# Fitting a minibinder to a carrier domain

The target is a carrier domain-containing protein from the Microgenomates group of bacteria, and the sequence used here may be just one domain of it.

Target sequence: MDQTAQSIYKRIAEIVSEVTGSELSDVTPSADLHEDLGMSEIEIAMLVSHIEDEFEILLPKREVKRMMNVFEPVRVANLVELVLEEV

The starting design, a helical minibinder of 90 residues: SALREAIREAVEKLMRFLDEAYEGEEFKEEAKKFVEAKKEKFIEALEDEEDAQLAKALINVLEVLVKEPPDAKAIEKFKSFLRLLEKLLN

Structure prediction before any mutation:
Amino acid sequence: MDQTAQSIYKRIAEIVSEVTGSELSDVTPSADLHEDLGMSEIEIAMLVSHIEDEFEILLPKREVKRMMNVFEPVRVANLVELVLEEV
Amino acid sequence: SALREAIREAVEKLMRFLDEAYEGEEFKEEAKKFVEAKKEKFIEALEDEEDAQLAKALINVLEVLVKEPPDAKAIEKFKSFLRLLEKLLN
Repeated sequence: MDQTAQSIYKRIAEIVSEVTGSELSDVTPSADLHEDLGMSEIEIAMLVSHIEDEFEILLPKREVKRMMNVFEPVRVANLVELVLEEV
Repeated sequence: SALREAIREAVEKLMRFLDEAYEGEEFKEEAKKFVEAKKEKFIEALEDEEDAQLAKALINVLEVLVKEPPDAKAIEKFKSFLRLLEKLLN
């Protein structure tokens, strides 16, 4: 993982840990936001808001809608890639 | 679409209840009435997969709120969720 992607991952992992109360070490790149981290739709909304503020970006509406579907797999690494494309 | 407008109207109504400083029990009762009246219509109206996901998300969140009395922290989280829905529906 290059330096930029690693930096984004660390910042996202901190946000996810804050939103969920999970240990930072549990927020791995392979962790599924719903299945592994147990994020509800409310927590997803908080996550999106914090990411958009932290990185000063707007996540694509289609991807945010996909994240709201708690049955759709979305990994932390997928979110890192999404943010990397928007910065 | 008709579903998108229905979601938008629901979000506006719920935000108005929260702005009027309704007590947690009053908000819980209004959320319960909304879920009972709208759940089948929102779930059955799967004409647009993206809007259907938002309708389902709103119902899921409201169902959690009607099970537990919301405190101030839960209300603020719910407001954040409603604001996101407004942005996604524009």

The site is mostly helical. One stretch of the target runs from Glu41 to Glu52 and includes Ile42, Ala45, Met46 and Val48. A loop then leads to a second stretch carrying Lys61, Val64, Lys65 and Met68, followed by Asn69.

Nothing here rests on a binding measurement, as every structure and outcome is computed. Each trial makes one or more swaps in the binder and is compared with the incumbent, the best design so far.

## Around the target's Lys65

Trial 1 combines Glu50Phe, Gln53Arg and Leu54Gly, and predicted binding is weaker. The binder's loop residue Glu50 had formed a salt bridge with the target's Lys65, which phenylalanine only grazes. On helix 3, position 53 trades the target's Asn69 for Phe71, while glycine gives up Leu54's contact with Lys65 and Met68. The binder also shifts on the target, so no one swap can be blamed. The starting design remains the incumbent.

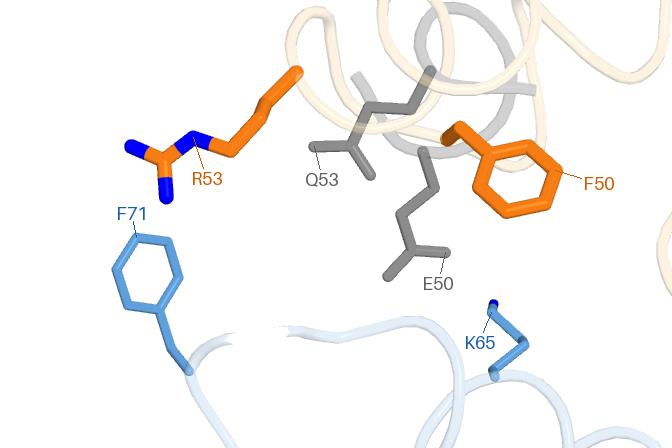
Glu50Phe and Gln53Arg near the target's Lys65 and Phe71, with the old binder laid onto the new pose; old side chains are gray, new ones orange and target residues blue. Throughout, dashed lines are the polar contacts of just the one model drawn; some don't hold up in repeat predictions, and the text doesn't count them.

## Helix 4 and the target's helical face

Trial 2 tries Leu88Tyr, which makes predicted binding far weaker. Near the end of binder helix 4, Leu88 nestles against the target's Lys61, Val64 and Lys65. With tyrosine there is no reliable placement of the binder at all. The large, rigid ring probably cannot fit where leucine does, and the swap is dropped.

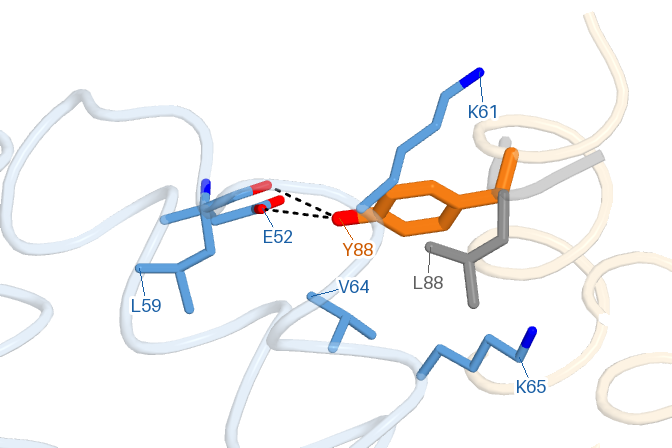
Leu88Tyr with the target's Lys61, Val64 and Lys65.

Trial 3 brings Gly24Asp, Glu44Ala and Lys87Arg, leaving predicted binding about the same. Binder positions 24 and 44 make no lasting contact with the target in either form. At 87, arginine keeps lysine's salt bridge to the target's Glu52, and a hydrogen bond to the backbone of Leu59 replaces a backbone one to Lys61. This looks like an even exchange, and the incumbent stays.

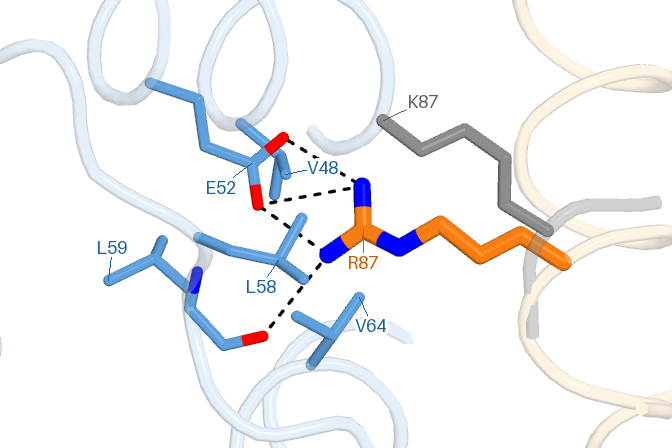
Lys87Arg beside the target's Glu52, Leu58 and Leu59.

In trial 4, Ser80Ile gives stronger predicted binding. The small, polar serine on helix 4 had no consistent partner, whereas isoleucine rests against the target's Ala45. Covering this nonpolar spot seems to be worth more than the contact lost between the binder's Lys77 and the target's Ile42. This design becomes the incumbent.

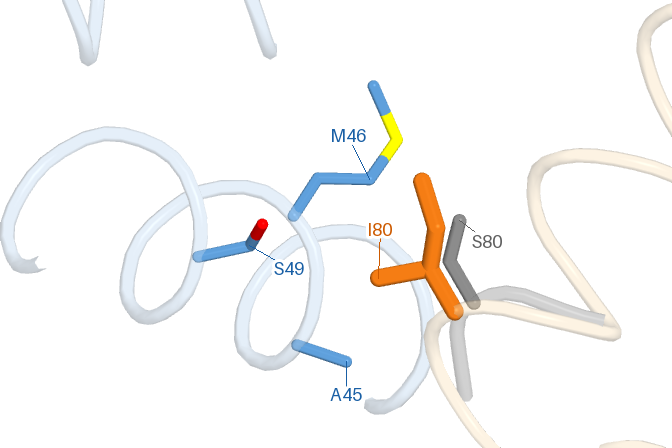
Ser80Ile facing the target's Ala45, Met46 and Ser49.

Trial 5 tests Lys87Leu, and predicted binding hardly changes. Leucine cannot form the salt bridge with the target's Glu52, though the backbone hydrogen bond to Lys61 survives. The binder's Asn90 loses its own bond to that lysine. The salt bridge appears dispensable, perhaps because water competes well for such charges. Lys87 stays.

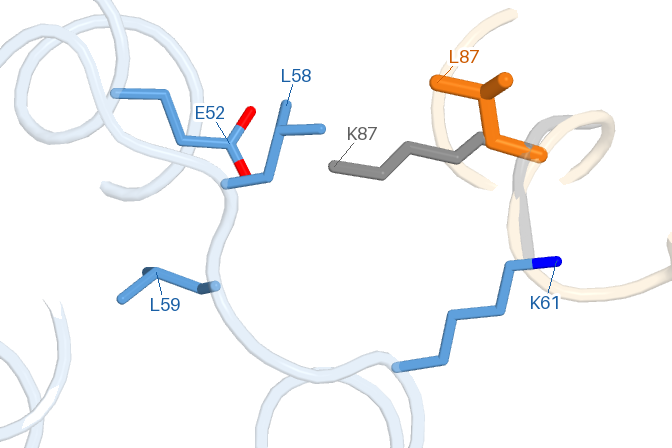
Lys87Leu near the target's Glu52, Leu59 and Lys61.

## Helix 3 and the loop before it

With Leu54Asn in trial 6, predicted binding is weaker. The binder's leucine lies against the target's Lys65 and Met68, and asparagine holds neither. Methionine and the hydrocarbon stem of lysine both offer greasy surface, which a short, polar side chain is probably ill suited to cover. Leucine is retained.

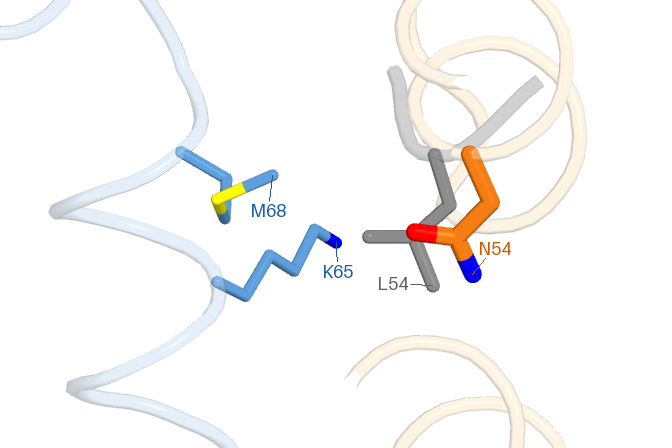
Leu54Asn opposite the target's Lys65 and Met68.

Trial 7, Glu50Trp, produces far weaker predicted binding. Tryptophan still touches the target's Lys65 but cannot pair with its charge, and the binder's Leu88 loses touch with the same lysine. The binder's Lys77 regains the target's Ile42, to no avail. Lost charge and added bulk may both contribute, and the swap is discarded.

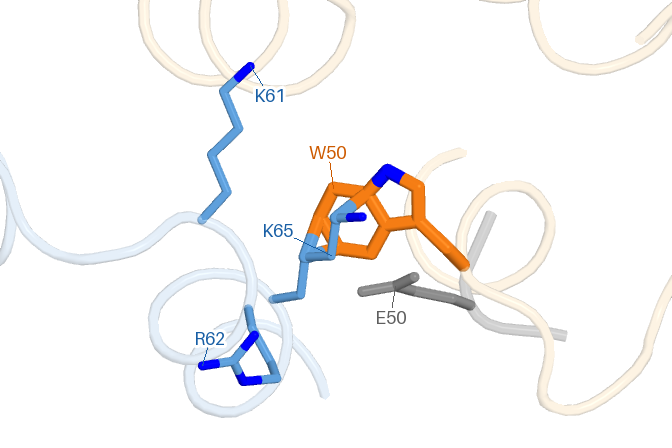
Glu50Trp near the target's Lys61, Arg62 and Lys65.

## The middle of helix 4

Trial 8 makes the swap Ile80Met, with essentially no change in predicted binding. Where isoleucine met the target's Ala45, the longer methionine reaches Met46 and Ser49. Either nonpolar side chain seems able to use this patch, and the incumbent keeps isoleucine.

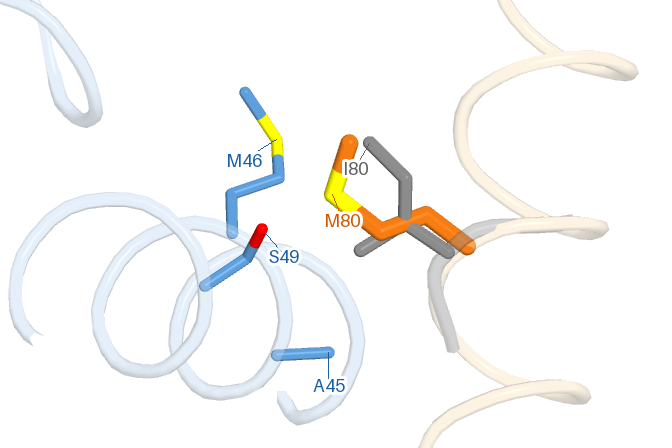
Ile80Met alongside the target's Ala45, Met46 and Ser49.

Trial 9 introduces Leu84Asn, and predicted binding becomes far weaker. The binder's Leu84 sits among the target's Ala45, Val48, Val64 and Met68, bridging the two helical stretches. The variant has no dependable bound arrangement. Asparagine is close to leucine in size, so the likely trouble is burying a polar amide among side chains that offer it little hydrogen bonding. Leu84 remains.

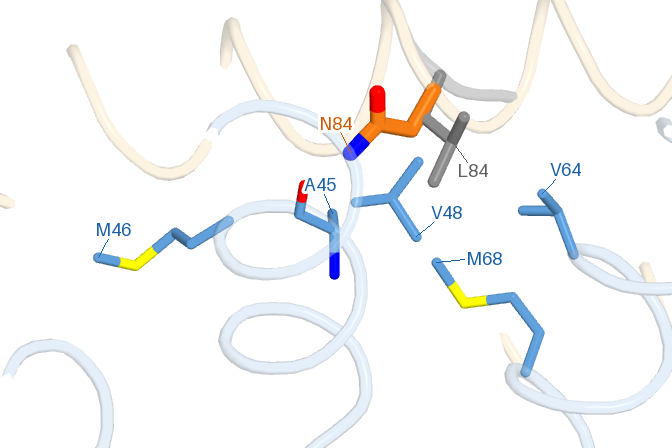
Leu84Asn amid the target's Ala45, Val48, Val64 and Met68, with the variant laid onto the earlier design's pose.

## The rim near Asn69

Trial 10 is Gln53His, for which predicted binding is stronger. Glutamine on helix 3 touched only the target's Asn69. Histidine adds contact with Lys65 and Met68 and makes a hydrogen bond to the Lys65 backbone. Nearby, the binder's Asp51 gains a salt bridge to that lysine as Glu50 stops lying against it. A flat ring that can also hydrogen-bond plausibly suits this partly polar edge, and the variant takes over as incumbent.

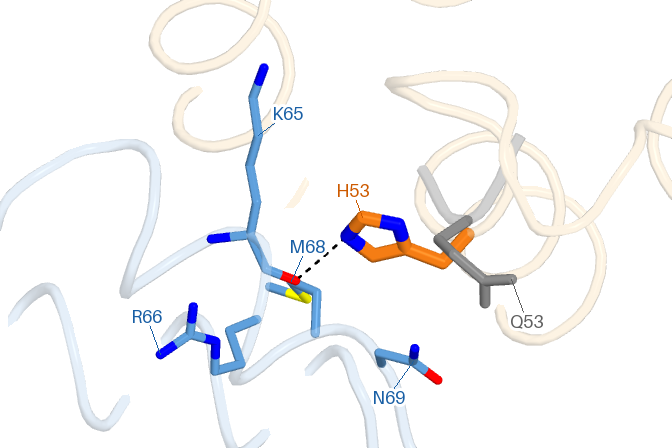
Gln53His with the target's Lys65, Met68 and Asn69.

## Both ends of helix 4

Trial 11 joins Lys38Tyr, Lys77Glu and Lys87Arg, and the result is stronger predicted binding. Binder position 38, on helix 2, stays off the interface. Glu77 keeps lysine's contact with the target's Met46 but not with Ile42. Arg87 pairs with the target's Glu52 and bonds to the Leu59 backbone, as in trial 3. Elsewhere, the binder's Ile80 loses the target's Ala45, and its Leu84 loses Met68. The contacts do not explain the gain and no swap is isolated, but all three pass into the new incumbent.

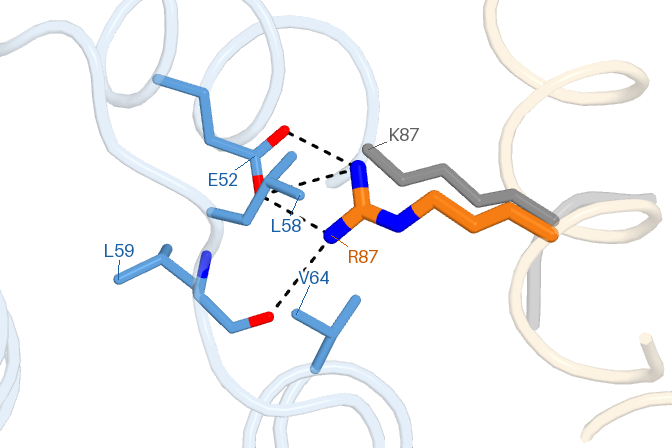
Lys87Arg next to the target's Glu52, Leu58 and Leu59.

In trial 12, Leu88Glu weakens predicted binding. Glutamate still touches the target's Lys61 and Val64 but lets go of Lys65, and it forms a salt bridge with neither lysine. Taken with the tyrosine result, this suggests that the spot suits a medium-sized nonpolar side chain, despite the positive charges around it. The incumbent keeps Leu88.

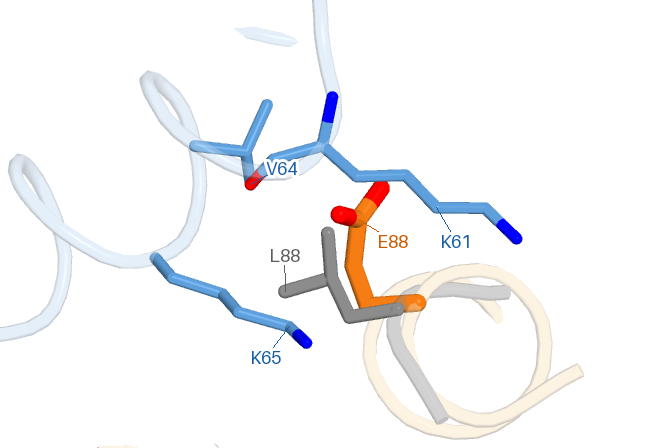
Leu88Glu among the target's Lys61, Val64 and Lys65.

## Away from the contact surface

Trial 13 tries Ala21Tyr, and predicted binding holds level. Neither side chain engages the target from this binder loop, so the added ring has no evident partner there. It is not carried forward.

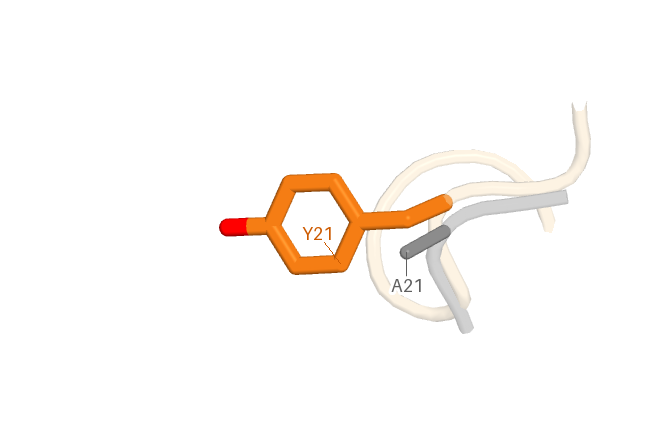
Ala21Tyr, with no target residue close enough to draw.

Trial 14 combines Asp19Arg, Glu26Gly, Phe34Ile and Ala55Gly, and predicted binding comes out stronger. These lie in binder helix 1, a loop, helix 2 and helix 3, respectively, and none has a lasting target contact before or after. An indirect effect on the binder's fold or charge is possible, but the contacts offer no explanation. The incumbent adopts all four together.

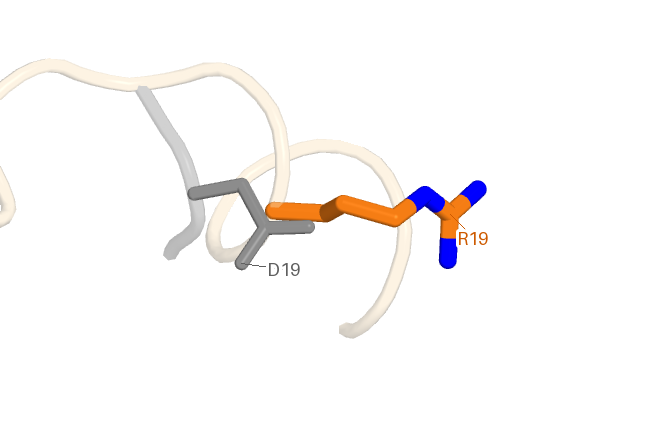
Asp19Arg, too far from the target for any of its residues to be drawn.

## Across helices 3 and 4

Trial 15 makes Leu54Gln, Phe81Ala and Leu84Asn, giving far weaker predicted binding. In the incumbent, Leu54 covers the target's Lys65 and Met68, Phe81 spans Glu41, Ile42, Ala45 and Met68, and Leu84 meets Ala45, Val48 and Val64. With all three replaced, the model cannot settle on a convincing complex. Leu84Asn did that alone in trial 9, so this says little about Phe81 itself. None of the swaps is kept.

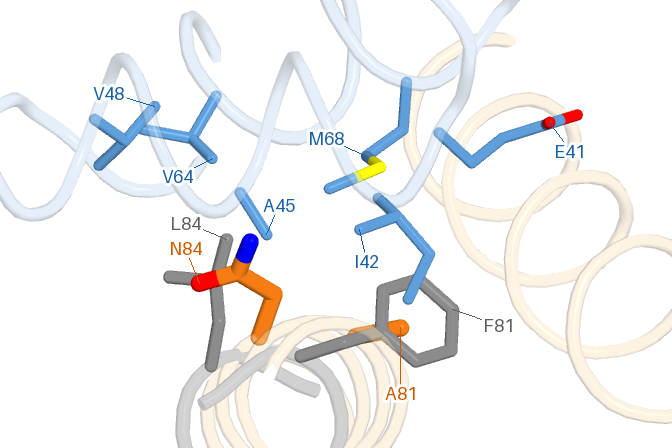
Leu84Asn and Phe81Ala near the target's Ile42, Ala45, Val48, Val64 and Met68, with the variant laid onto the earlier design's pose.

Under Leu54Ala, in trial 16, predicted binding is weaker. Alanine is nonpolar, yet like asparagine it fails to maintain contact with the target's Lys65 and Met68. The position apparently needs reach as well as greasiness, so leucine stays.

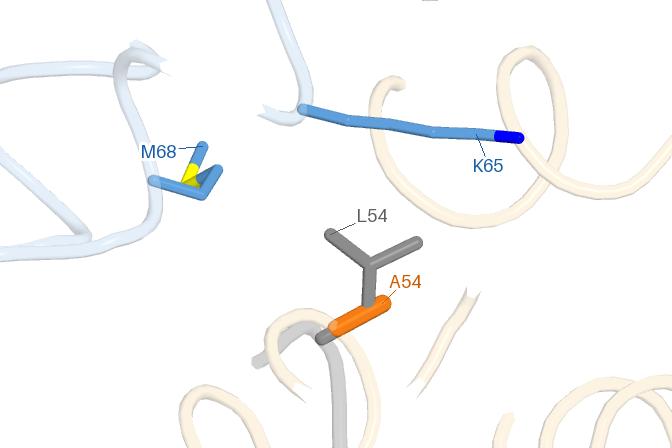
Leu54Ala across from the target's Lys65 and Met68.

Trial 17 pairs His53Arg and Glu77Thr with Leu84Asn, and predicted binding is far weaker. Beforehand, the binder's His53 hydrogen-bonds to the target's Asn69, Glu77 touches Met46, and Leu84 occupies its nonpolar hollow. Afterward there is no trustworthy complex to inspect. Asparagine at 84 could account for this by itself, leaving the other swaps unjudged. The incumbent stands.

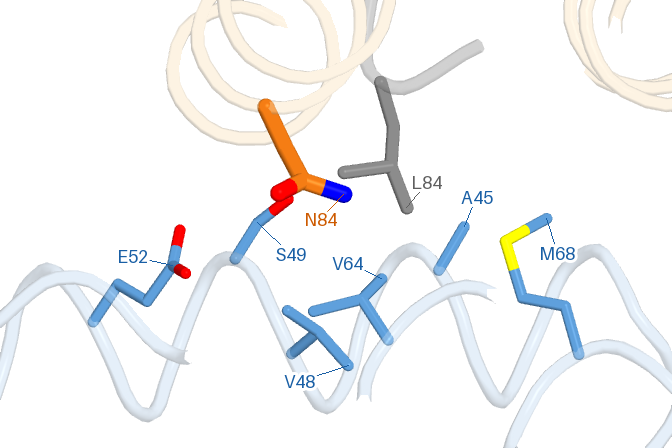
Leu84Asn surrounded by the target's Ala45, Val48, Val64 and Met68.

## Helix 1 near Lys65

Trial 18 tests Arg4Gln, and predicted binding is much as before. The binder's arginine sits near the target's Lys65, a like charge, and glutamine removes that encounter. Meanwhile the binder's Glu50 loses its salt bridge to the lysine and Asp51 moves against it. The repulsion may be mild, or the changes may cancel. Arg4 is retained.

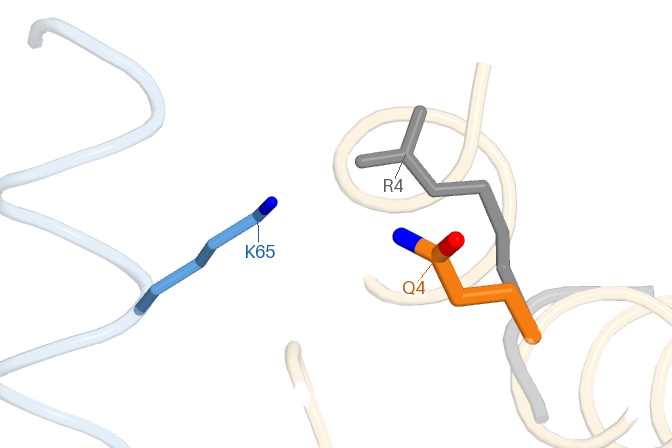
Arg4Gln near the target's Lys65.

## The assembled interface

The best design overall is the incumbent from trial 14. Its predicted binding is far stronger than the starting design's, and its interface is modelled with confidence. It carries Asp19Arg, Glu26Gly, Phe34Ile, Lys38Tyr, Gln53His, Ala55Gly, Lys77Glu, Ser80Ile and Lys87Arg.

Final sequence: SALREAIREAVEKLMRFLREAYEGEGFKEEAKKIVEAYKEKFIEALEDEEDAHLGKALINVLEVLVKEPPDAKAIEEFKIFLRLLERLLN

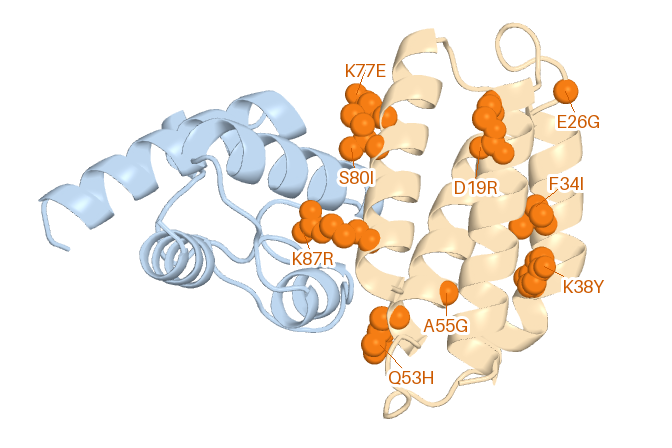
The final complex, with the target pale blue, the binder pale orange and side chains that differ from the start as orange spheres.

## What this target wants

The predictions favor a nonpolar center, with binder leucines at 84 against the target's Ala45, Val48 and Val64, at 88 against Lys61, Val64 and Lys65, and at 54 against Lys65 and Met68. The binder's Phe81 makes broad contact beside them, though it is never tested alone. Position 80 does better with isoleucine than serine, and methionine serves about equally.

At the rim, they favor histidine at binder position 53, near the target's Asn69, and an acidic loop, Glu50 and Asp51, facing Lys65. Position 87 is more forgiving, since its salt bridge to the target's Glu52 can go with little predicted cost.

The swaps to avoid, on these predictions, are a polar side chain at 84, a large ring or an acid at 88, a small or polar residue at 54, and a bulky aromatic in place of Glu50.